Q: The target is an AraC family transcriptional regulator from Bizionia, possibly a single domain of it: MNMLHNIAQGLEHSEQIVLKNLFNSESSNLTAVSLKREVILPKRIASTKTKILVVKGEIDFNMEGQSFRLAMFDTYNVPLEQAYCIQAYNDAVFLVLAEH

The starting binder is an antibody Fv: VH: EVQLVESGGGLVQPGGSLRLSCAASGFTYDNYITHWVRQAPGKGLEWVASILSFPGKTSYADSVKGRFTISADTSKNTAYLQMNSLRAEDTAVYYCARVPIYSSSGYSLNYLAYWGQGTLVTVSS VL: DIQMTQSPSSLSASVGDRVTITCRASQSIDSYLAWYQQKPGSAPSLLIYSASSLQSGVPSRFSGSRSGTDFTLTISSLQPEDFATYYCQQYYDSESLTFGQGTKVEIK

Here is the predicted structure of the unmutated complex.
């Protein structure tokens, strides 16, 4: 079963945000996040090495003084100990890989 | 409970400036979207500007772009609207409104759940 | 950019009547539509968000629906306290929110 299809299904059913853990180990986890257009994933801080991969749509990665548009298949290494939030520009799905 | 209180309205001559404040209380989150919406006497609602308090992302209606500046001071839980080069058509009651941001699913942004009672700005000679 | 055309501009109705107000978007806005009530001398208050979701504390006689780009606010049995002006608002474009022109409801 393709978990990305299940996440994309959430967008088709007008769900605002869906989070699903795809993989979790002692050393890392991988989470899929879907956001409907304009929905904000609230302010957070990465305390461990974290990478984002966009798999559908586009998101704005917002930090103090900086904002980046990330499109499908873009990757981004999240700066440690820096506050950020993510807003979907259009219906989007991205993966978050975090180390422990 | 959430409360919003606008202040800073008054009478001003064309070309003048005013600074409006929107003081908020009762919010449990440190990131908000604040909007200013105005209503000219006997007229409908017109959106003016918005700010996402972190990271300070702003948007403006075309009618005020370049003349008005929205800002936020999260340490004071207050948003501001600096209005410059005021014109007679800016005469209105100015409301602030907020949508708290939280992680619950089903949350939609930019619908205006909380409103202040408004502050009147009159621009005339 | 996104224009919201609201109708009627005004109406008069009796207590107990079913009242329907419509709002048409100039393009698809999904369900990113809110309805507000404004009583004379007061700030607007939120009635409905996401086209059909009732805000907490709003009486169940209020409902909203969507058909394509057409949105409807319905008051199933009009009450005296429902004398007000009603506005729709799209929030599909977060950089340019727009309101309908309003519908004034008078109680006879």
């Amino acid at each position: 079963m393709n978990m990305l299809h299940n996440i994309a299904q959430g967008l088709e059913h007008s769900e605002q945000i869906v989070l699903k853990n795809l993989f979790n180990s002692e050393s890392s986890n991988l989470t899929a996040v879907s956001l409907k257009r304009e929905v904000i994933l609230p302010k957070r801080i990465a305390s461990t090495k974290t990478k984002i991969l966009v798999v559908k749509g586009e998101i704005d990665f917002n930090m103090e003084g900086q904002s980046f548009r990330l499109a499908m298949f873009d990757t981004y290494n999240v700066p440690l100990e820096q506050a950020y939030c993510i807003q979907a520009y259009n219906d989007a799905v991205f993966l978050v890989l975090a180390e422990h | 409970e959430v409360q919003l209180v606008e202040s800073g309205g008054g009478l001003v001559q064309p070309g003048g400036s005013l600074r409006l404040s929107c003081a908020a209380s009762g919010f449990t989150y440190d990131n908000y979207i604040t909007h200013w919406v105005r209503q000219a006497p006997g007229k409908g609602l017109e959106w003016v500007a918005s700010i996402l308090s972190f990271p300070g992302k702003t948007s403006y209606a075309d009618s005020v772009k370049g003349r008005f500046t929205i800002s936020a001071d999260t340490s004071k839980n207050t948003a501001y609207l600096q209005m410059n080069s005021l014109r007679a058509e800016d005469t209105a009651v100015y409301y602030c409104a907020r949508v708290p941001i939280y992680s619950s699913s089903g949350y939609s942004l930019n619908y205006l759940a909380y409103w202040g009672q408004g502050t009147l700005v009159t621009v005339s000679s | 950019d996104i224009q919201m055309t609201q109708s009627p501009s005004s109406l008069s109705a009796s207590v107990g009547d079913r009242v329907t107000i419509t709002c048409r978007a100039s393009q698809s806005i999904d369900s990113y539509l809110a309805w507000y009530q404004q009583k004379p001398g007061s700030a607007p208050s939120l009635l409905i968000y996401s086209a059909s979701s009732l805000q907490s504390g709003v009486p169940s006689r209020f409902s909203g629906s969507r058909s394509g780009t057409d949105f409807t606010l319905t008051i199933s049995s009009l009450q005296p306290e429902d004398f007000a002006t009603y506005y729709c608002q799209q929030y599909y474009d977060s950089e340019s929110l727009t309101f309908g022109q309003g519908t004034k409801v008078e109680i006879k």

Where do they meet?

A: Every structure and outcome here comes from a computer model and remains unverified by measurement. Numbering is sequential along each chain; binder residues carry VH or VL, and unprefixed residues are the target's.

The site consists of strands and adjoining loops. VH Asp30 forms a salt bridge with Lys43. In CDR-H2, VH Leu52 rests against Ile40, VH Phe54 against Lys43, Met63, Glu64, Ala83 and Tyr84, and VH Pro55 against Asn62. VH Ile101 covers Ile40 and Pro42, while VL hydrogen-bonds to Arg37 and Glu38.

Q: Is predicted binding preserved, improved or reduced following VH Ser105 to Gly?

A: Improved, so this becomes the working design. This CDR-H3 position only trades a faint contact with Ile17 for one with Pro42. Nearby, VH Tyr102 gains Gln16 and Ile17, and VH Tyr107 gains Pro42, though some contacts go, including VL Tyr32's hydrogen bond to Arg37. Glycine's flexibility may help its aromatic neighbours settle.

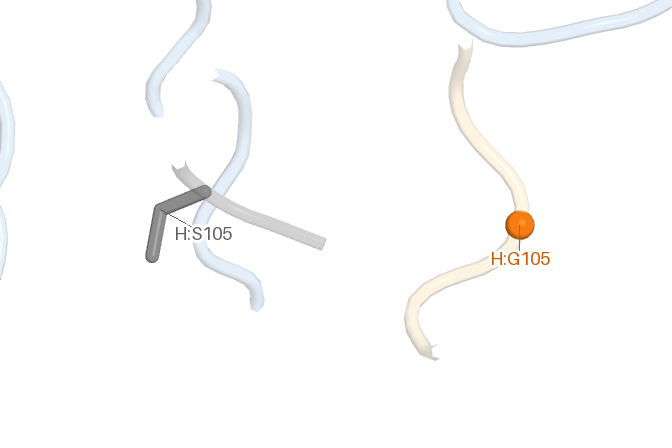
VH Ser105 to Gly, with old side chains gray, new ones orange and target residues blue, though none is near enough to draw here. Each close-up shows one of several predicted models, with close polar atoms joined by dashes; a bond that most other predictions lack is treated as absent in the text.

Q: How would you classify VH Gly106 to Asp: affinity-enhancing, affinity-reducing or neutral?

A: Strongly affinity-reducing, by prediction. The glycine grazes Ile17, Ile40 and Pro42, whereas the aspartate design cannot be placed reliably. A charged side chain probably fits poorly beside this nonpolar patch.

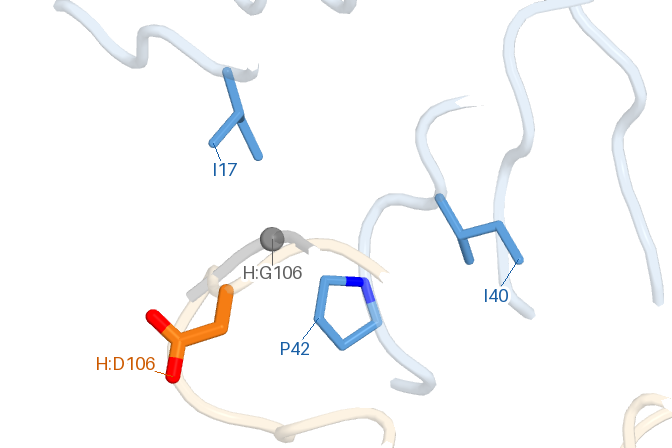
VH Gly106 to Asp, beside Ile17, Ile40 and Pro42.

Q: What happens when the binder carries VL Tyr32 to Phe?

A: Predicted binding deteriorates sharply. This CDR-L1 tyrosine only brushes Lys36, Arg37 and the target's Asp91, yet removing its hydroxyl leaves no dependable complex. Its hydrogen bond in the starting design suggests that the polar tip matters.

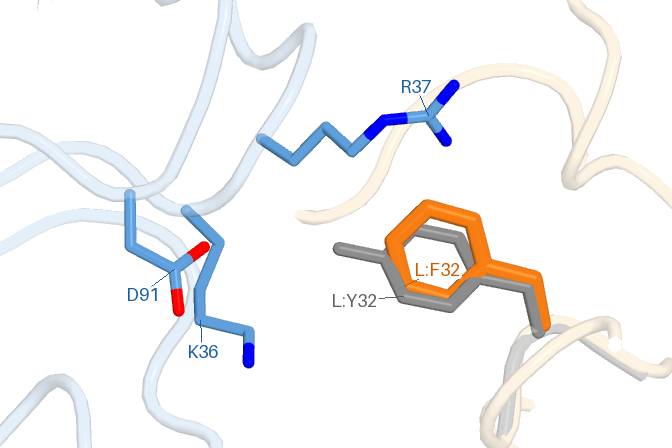
VL Tyr32 to Phe, overlaid on the earlier pose near the target's Lys36, Arg37 and Asp91.

Q: Does VH Asn31 to Phe preserve, improve or reduce binding?

A: Predicted binding is roughly preserved, and the replacement is not kept. In CDR-H1, asparagine touches Lys43; the ring also reaches Ile40, Pro42 and Cys85, and VL Tyr32 regains its bond to Arg37. The added contacts bring no clear benefit.

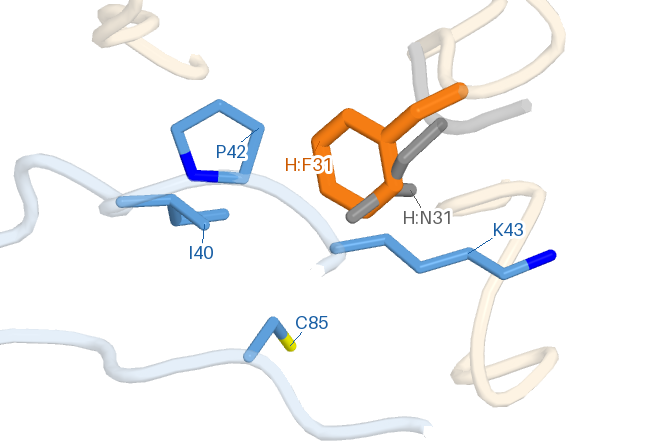
VH Asn31 to Phe, with Ile40, Pro42, Lys43 and Cys85.

Q: Which affinity class fits VH Pro55 to Met?

A: Strongly affinity-reducing in the model. Proline lies against Asn62, but with methionine the binder's position becomes uncertain. The long side chain may crowd this part of CDR-H2.

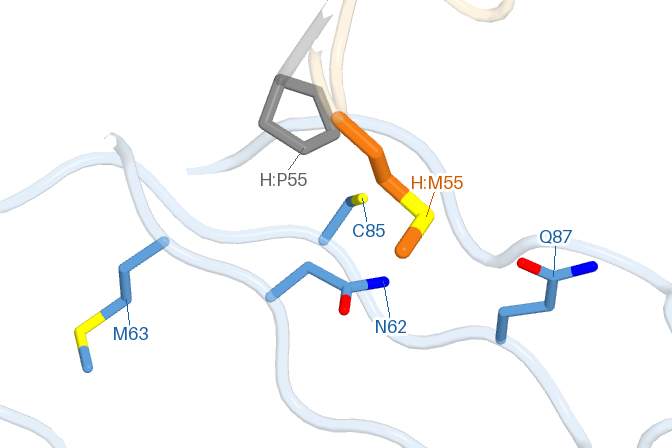
VH Pro55 to Met, overlaid on the earlier pose near Asn62, Met63, Cys85 and Gln87.

Q: What happens next door with VH Gly56 to Asp?

A: Binding is expected to deteriorate greatly. The glycine has no consistent target contact, and the variant has no reliable placement, so contacts offer no explanation. The loop may need a backbone shape that glycine adopts easily.

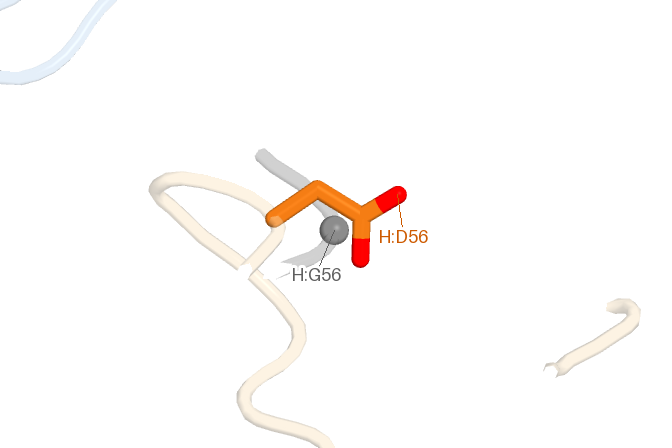
VH Gly56 to Asp, overlaid on the earlier pose with no target residue near enough to draw.

Q: Is binding preserved, improved or reduced following VH Pro55 to Ala?

A: Greatly improved in the prediction, and it joins VH Gly105 in the working design. Alanine keeps the Asn62 contact and adds a backbone-to-backbone hydrogen bond with Gln66. Unlike proline, it has an amide hydrogen to donate, which may enable this pairing.

The binder also shifts. VH Tyr32 now rests on Lys43 and hydrogen-bonds to its backbone, while VH Leu52 moves from Ile40 to Asn62. VH Asn31 leaves Lys43, and VH Phe54 leaves Ala83.

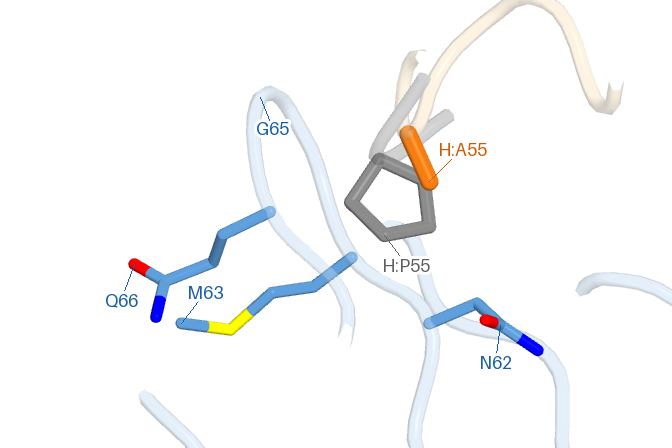
VH Pro55 to Ala in the new pose, with Asn62, Met63, Gly65 and Gln66.

Q: Is VH Leu109 to Phe affinity-enhancing, affinity-reducing or neutral?

A: It is predicted to be strongly affinity-reducing. This CDR-H3 leucine sits against Glu38 and Val39; phenylalanine keeps both and adds Gln16. The contacts do not explain the drop, though a flat ring may fit less comfortably.

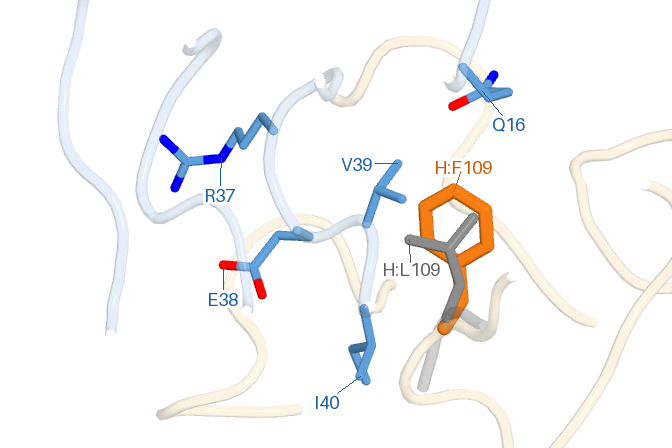
VH Leu109 to Phe, with Gln16, Glu38, Val39 and their neighbours.

Q: What becomes of binding with VL Ser94 to Ile?

A: It deteriorates sharply in the model. In CDR-L3, serine's hydrogen bond to Glu38 gives way to packing against Glu38 and Tyr89. VL Glu95 gains a salt bridge with Arg69, but that arginine also lies near the positive VH Lys57. VH Tyr32 loses Lys43, and VH Ser108 loses its backbone bond with Ile40. The new contacts apparently cannot compensate.

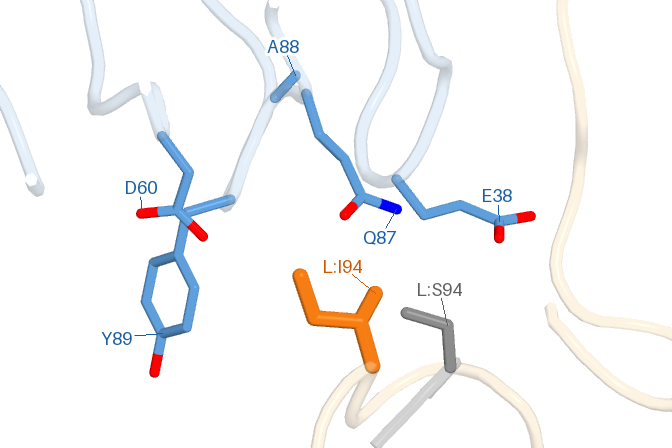
VL Ser94 to Ile, with Glu38, Asp60, Gln87, Ala88 and Tyr89.

Q: Does VH Leu109 to Asn preserve, improve or reduce binding?

A: It greatly reduces predicted binding. Asparagine loses leucine's contact with Val39 and only skims Glu38. Despite gains elsewhere, VH Tyr32 leaves Lys43 and VH Leu52 leaves Cys85. Together with the phenylalanine design, this suggests that both leucine's shape and its nonpolar character matter.

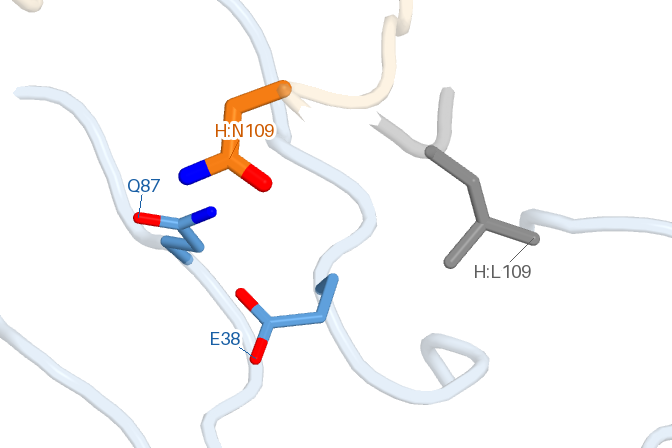
VH Leu109 to Asn in the new pose, with Glu38 and Gln87.

Q: How would you classify VH Ala55 to Leu?

A: As strongly affinity-reducing, by prediction. Alanine touches Asn62 and pairs with the Gln66 backbone, while leucine yields no trustworthy arrangement. As with methionine, bulk probably keeps the backbones apart.

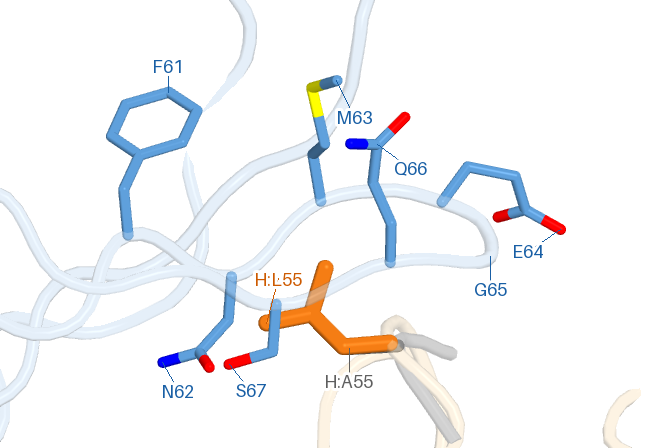
VH Ala55 to Leu, overlaid on the earlier pose beside Phe61 through Ser67.

Q: What happens when the binder carries VH Tyr107 to Met?

A: Modelled binding deteriorates greatly. The CDR-H3 tyrosine spans Gln16, Ile17 and Val39, whereas methionine finds no lasting contact. VH Phe54 and VH Ile101 gain packing, but VH Tyr32 loses Lys43. A broad ring seems better suited to this surface than a flexible chain.

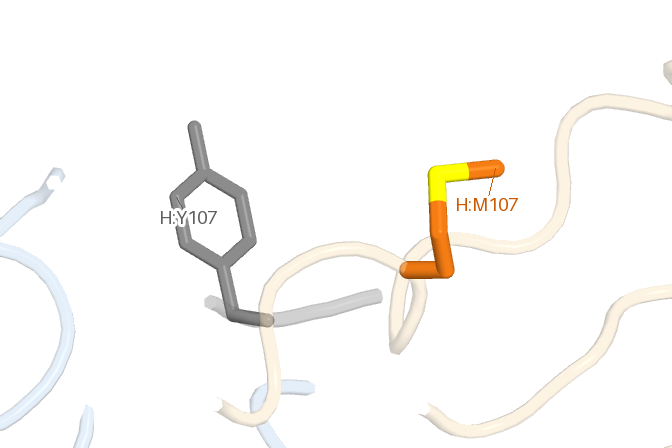
VH Tyr107 to Met in the new pose, with no target residue near enough to draw.

Q: Is binding preserved, improved or reduced following VL Tyr92 to Arg?

A: Greatly reduced, the model predicts. This CDR-L3 tyrosine lies along Arg37 and hydrogen-bonds to it through its own backbone. With arginine, no convincing complex emerges, plausibly because positive charges would meet.

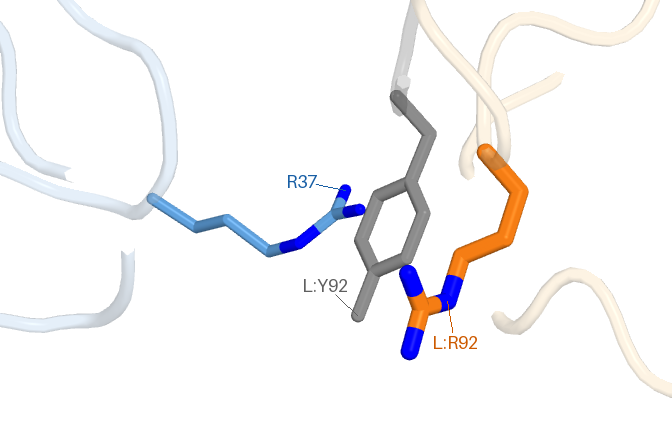
VL Tyr92 to Arg, beside Arg37.

Q: Which affinity class fits VH Ile33 to Tyr?

A: Strongly affinity-reducing in the prediction. The CDR-H1 isoleucine just reaches Ile40; tyrosine presses against Ile40 and Gln87 and hydrogen-bonds to the latter. VL Asp93 moves away from the like-charged Glu38, but VH Asp30 loses its salt bridge with Lys43, which may outweigh the gains.

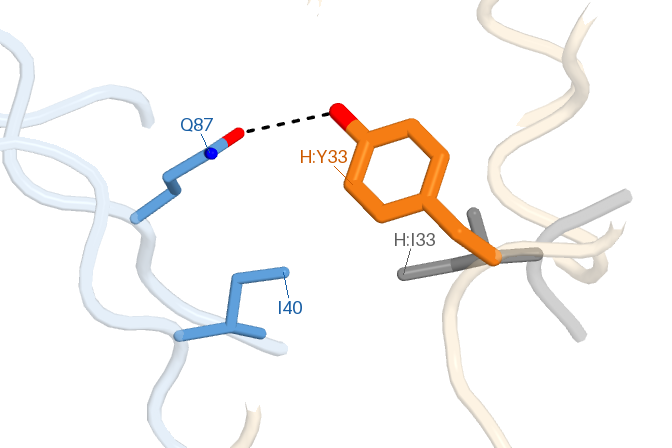
VH Ile33 to Tyr, with Ile40 and Gln87.

Q: What does VL Tyr91 to Ser do to binding?

A: Predicted binding falls steeply. Both residues make only glancing contact with Glu38. Elsewhere, packing rearranges, with VH Tyr32 losing Lys43 and VH Leu52 losing Cys85. The ring may support the antibody's own loops.

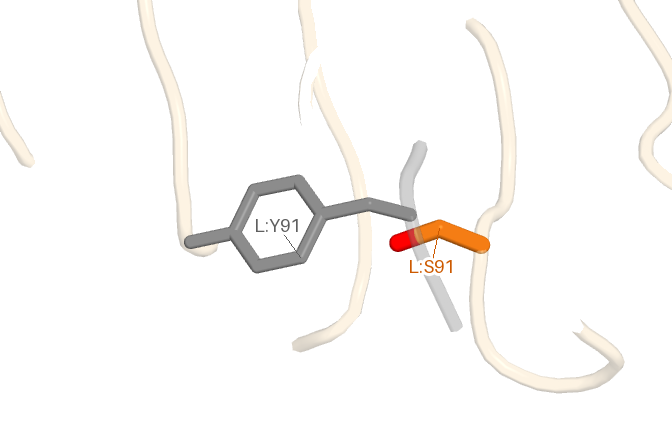
VL Tyr91 to Ser, with no target residue near enough to draw.

Q: Does VH Ala55 to Val preserve, improve or reduce binding?

A: It greatly reduces modelled binding. Valine keeps Asn62 and adds Met63, but its backbone bond goes to Gly65 instead of Gln66. VH Tyr32 loses Lys43, and VH Leu52 loses Asn62. Even a small branched side chain appears to disturb the alignment.

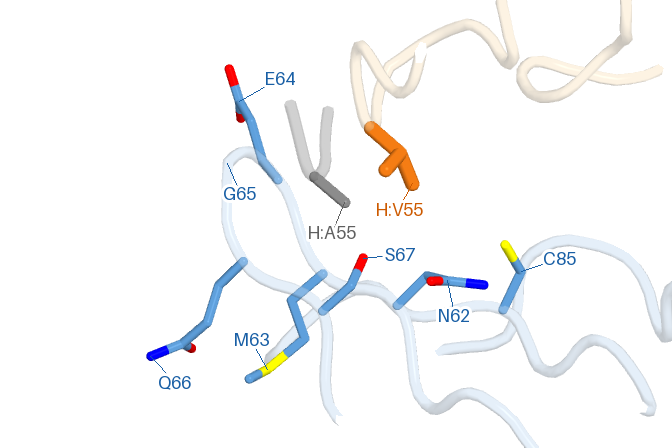
VH Ala55 to Val, with Asn62 through Ser67 and Cys85.

Q: Is VH Gly106 to Arg affinity-enhancing, affinity-reducing or neutral?

A: It is expected to be strongly affinity-reducing. Glycine now lightly touches Leu41 and Pro42; arginine only grazes Ile17, and VH Tyr32 loses its bond to Lys43. Since either charge fares poorly, this position may need glycine's small size or flexibility.

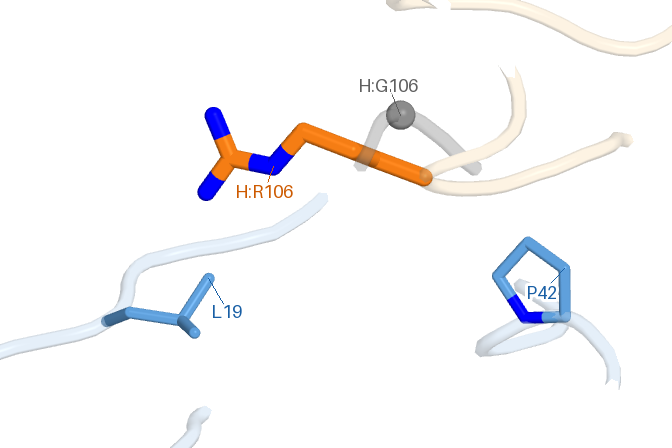
VH Gly106 to Arg, with Leu19 and Pro42.

Q: What happens with VH Leu52 to Phe?

A: Computed binding deteriorates sharply. Both side chains contact Asn62 and Cys85. VH Phe54 gains Asn62, Glu64 and Ala83, but VH Tyr32 parts from Lys43. The larger ring may reposition CDR-H2 at the expense of CDR-H1.

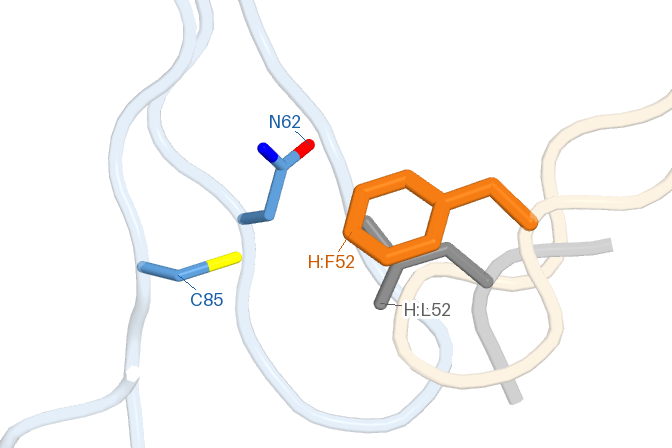
VH Leu52 to Phe, with Asn62 and Cys85.

Q: Which design is best overall?

A: The one combining VH Ser105 to Gly with VH Pro55 to Ala: VH: EVQLVESGGGLVQPGGSLRLSCAASGFTYDNYITHWVRQAPGKGLEWVASILSFAGKTSYADSVKGRFTISADTSKNTAYLQMNSLRAEDTAVYYCARVPIYSSGGYSLNYLAYWGQGTLVTVSS VL: DIQMTQSPSSLSASVGDRVTITCRASQSIDSYLAWYQQKPGSAPSLLIYSASSLQSGVPSRFSGSRSGTDFTLTISSLQPEDFATYYCQQYYDSESLTFGQGTKVEIK

It is predicted to bind far better than the start, with moderate confidence in its interface.

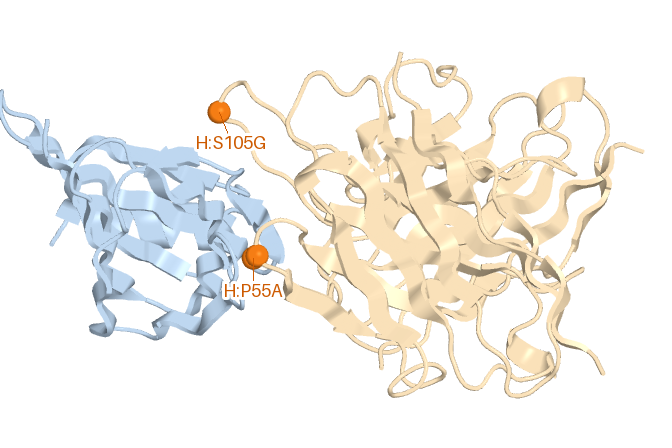
The final complex, with the target pale blue, the binder pale orange and the replacements at VH 55 and VH 105 as orange spheres.

Q: What does this target want from a binder?

A: The predictions favor close backbone pairing: VH Phe54 with Gly65, VH Ala55 with Gln66, and VH Ser108 with Ile40. Small residues suit these loops, namely alanine at VH 55 and glycine at VH 56, 105 and 106.

For packing, they favor leucine at VH 52 against Asn62 and Cys85, leucine at VH 109 against Glu38 and Val39, and tyrosine at VH 107 across Gln16, Ile17 and Val39. Lys43 is held by the acidic VH Asp30 and the aromatic VH Tyr32 and VH Phe54, and many poorer designs lose part of that grip. VL supplies tyrosines at 32 and 92 for Arg37, a serine hydroxyl at 94 for Glu38, and a possibly structural tyrosine at 91. Salt bridges also join VH Lys57 to Asp60 and VL Asp30 to Lys36, though no replacement tests them.

The predictions disfavor extra bulk at VH 33, 52, 55 and 109, charge at VH 56 or 106, a positive residue facing Arg37, and new contacts that come at the cost of the established hydrogen bonds.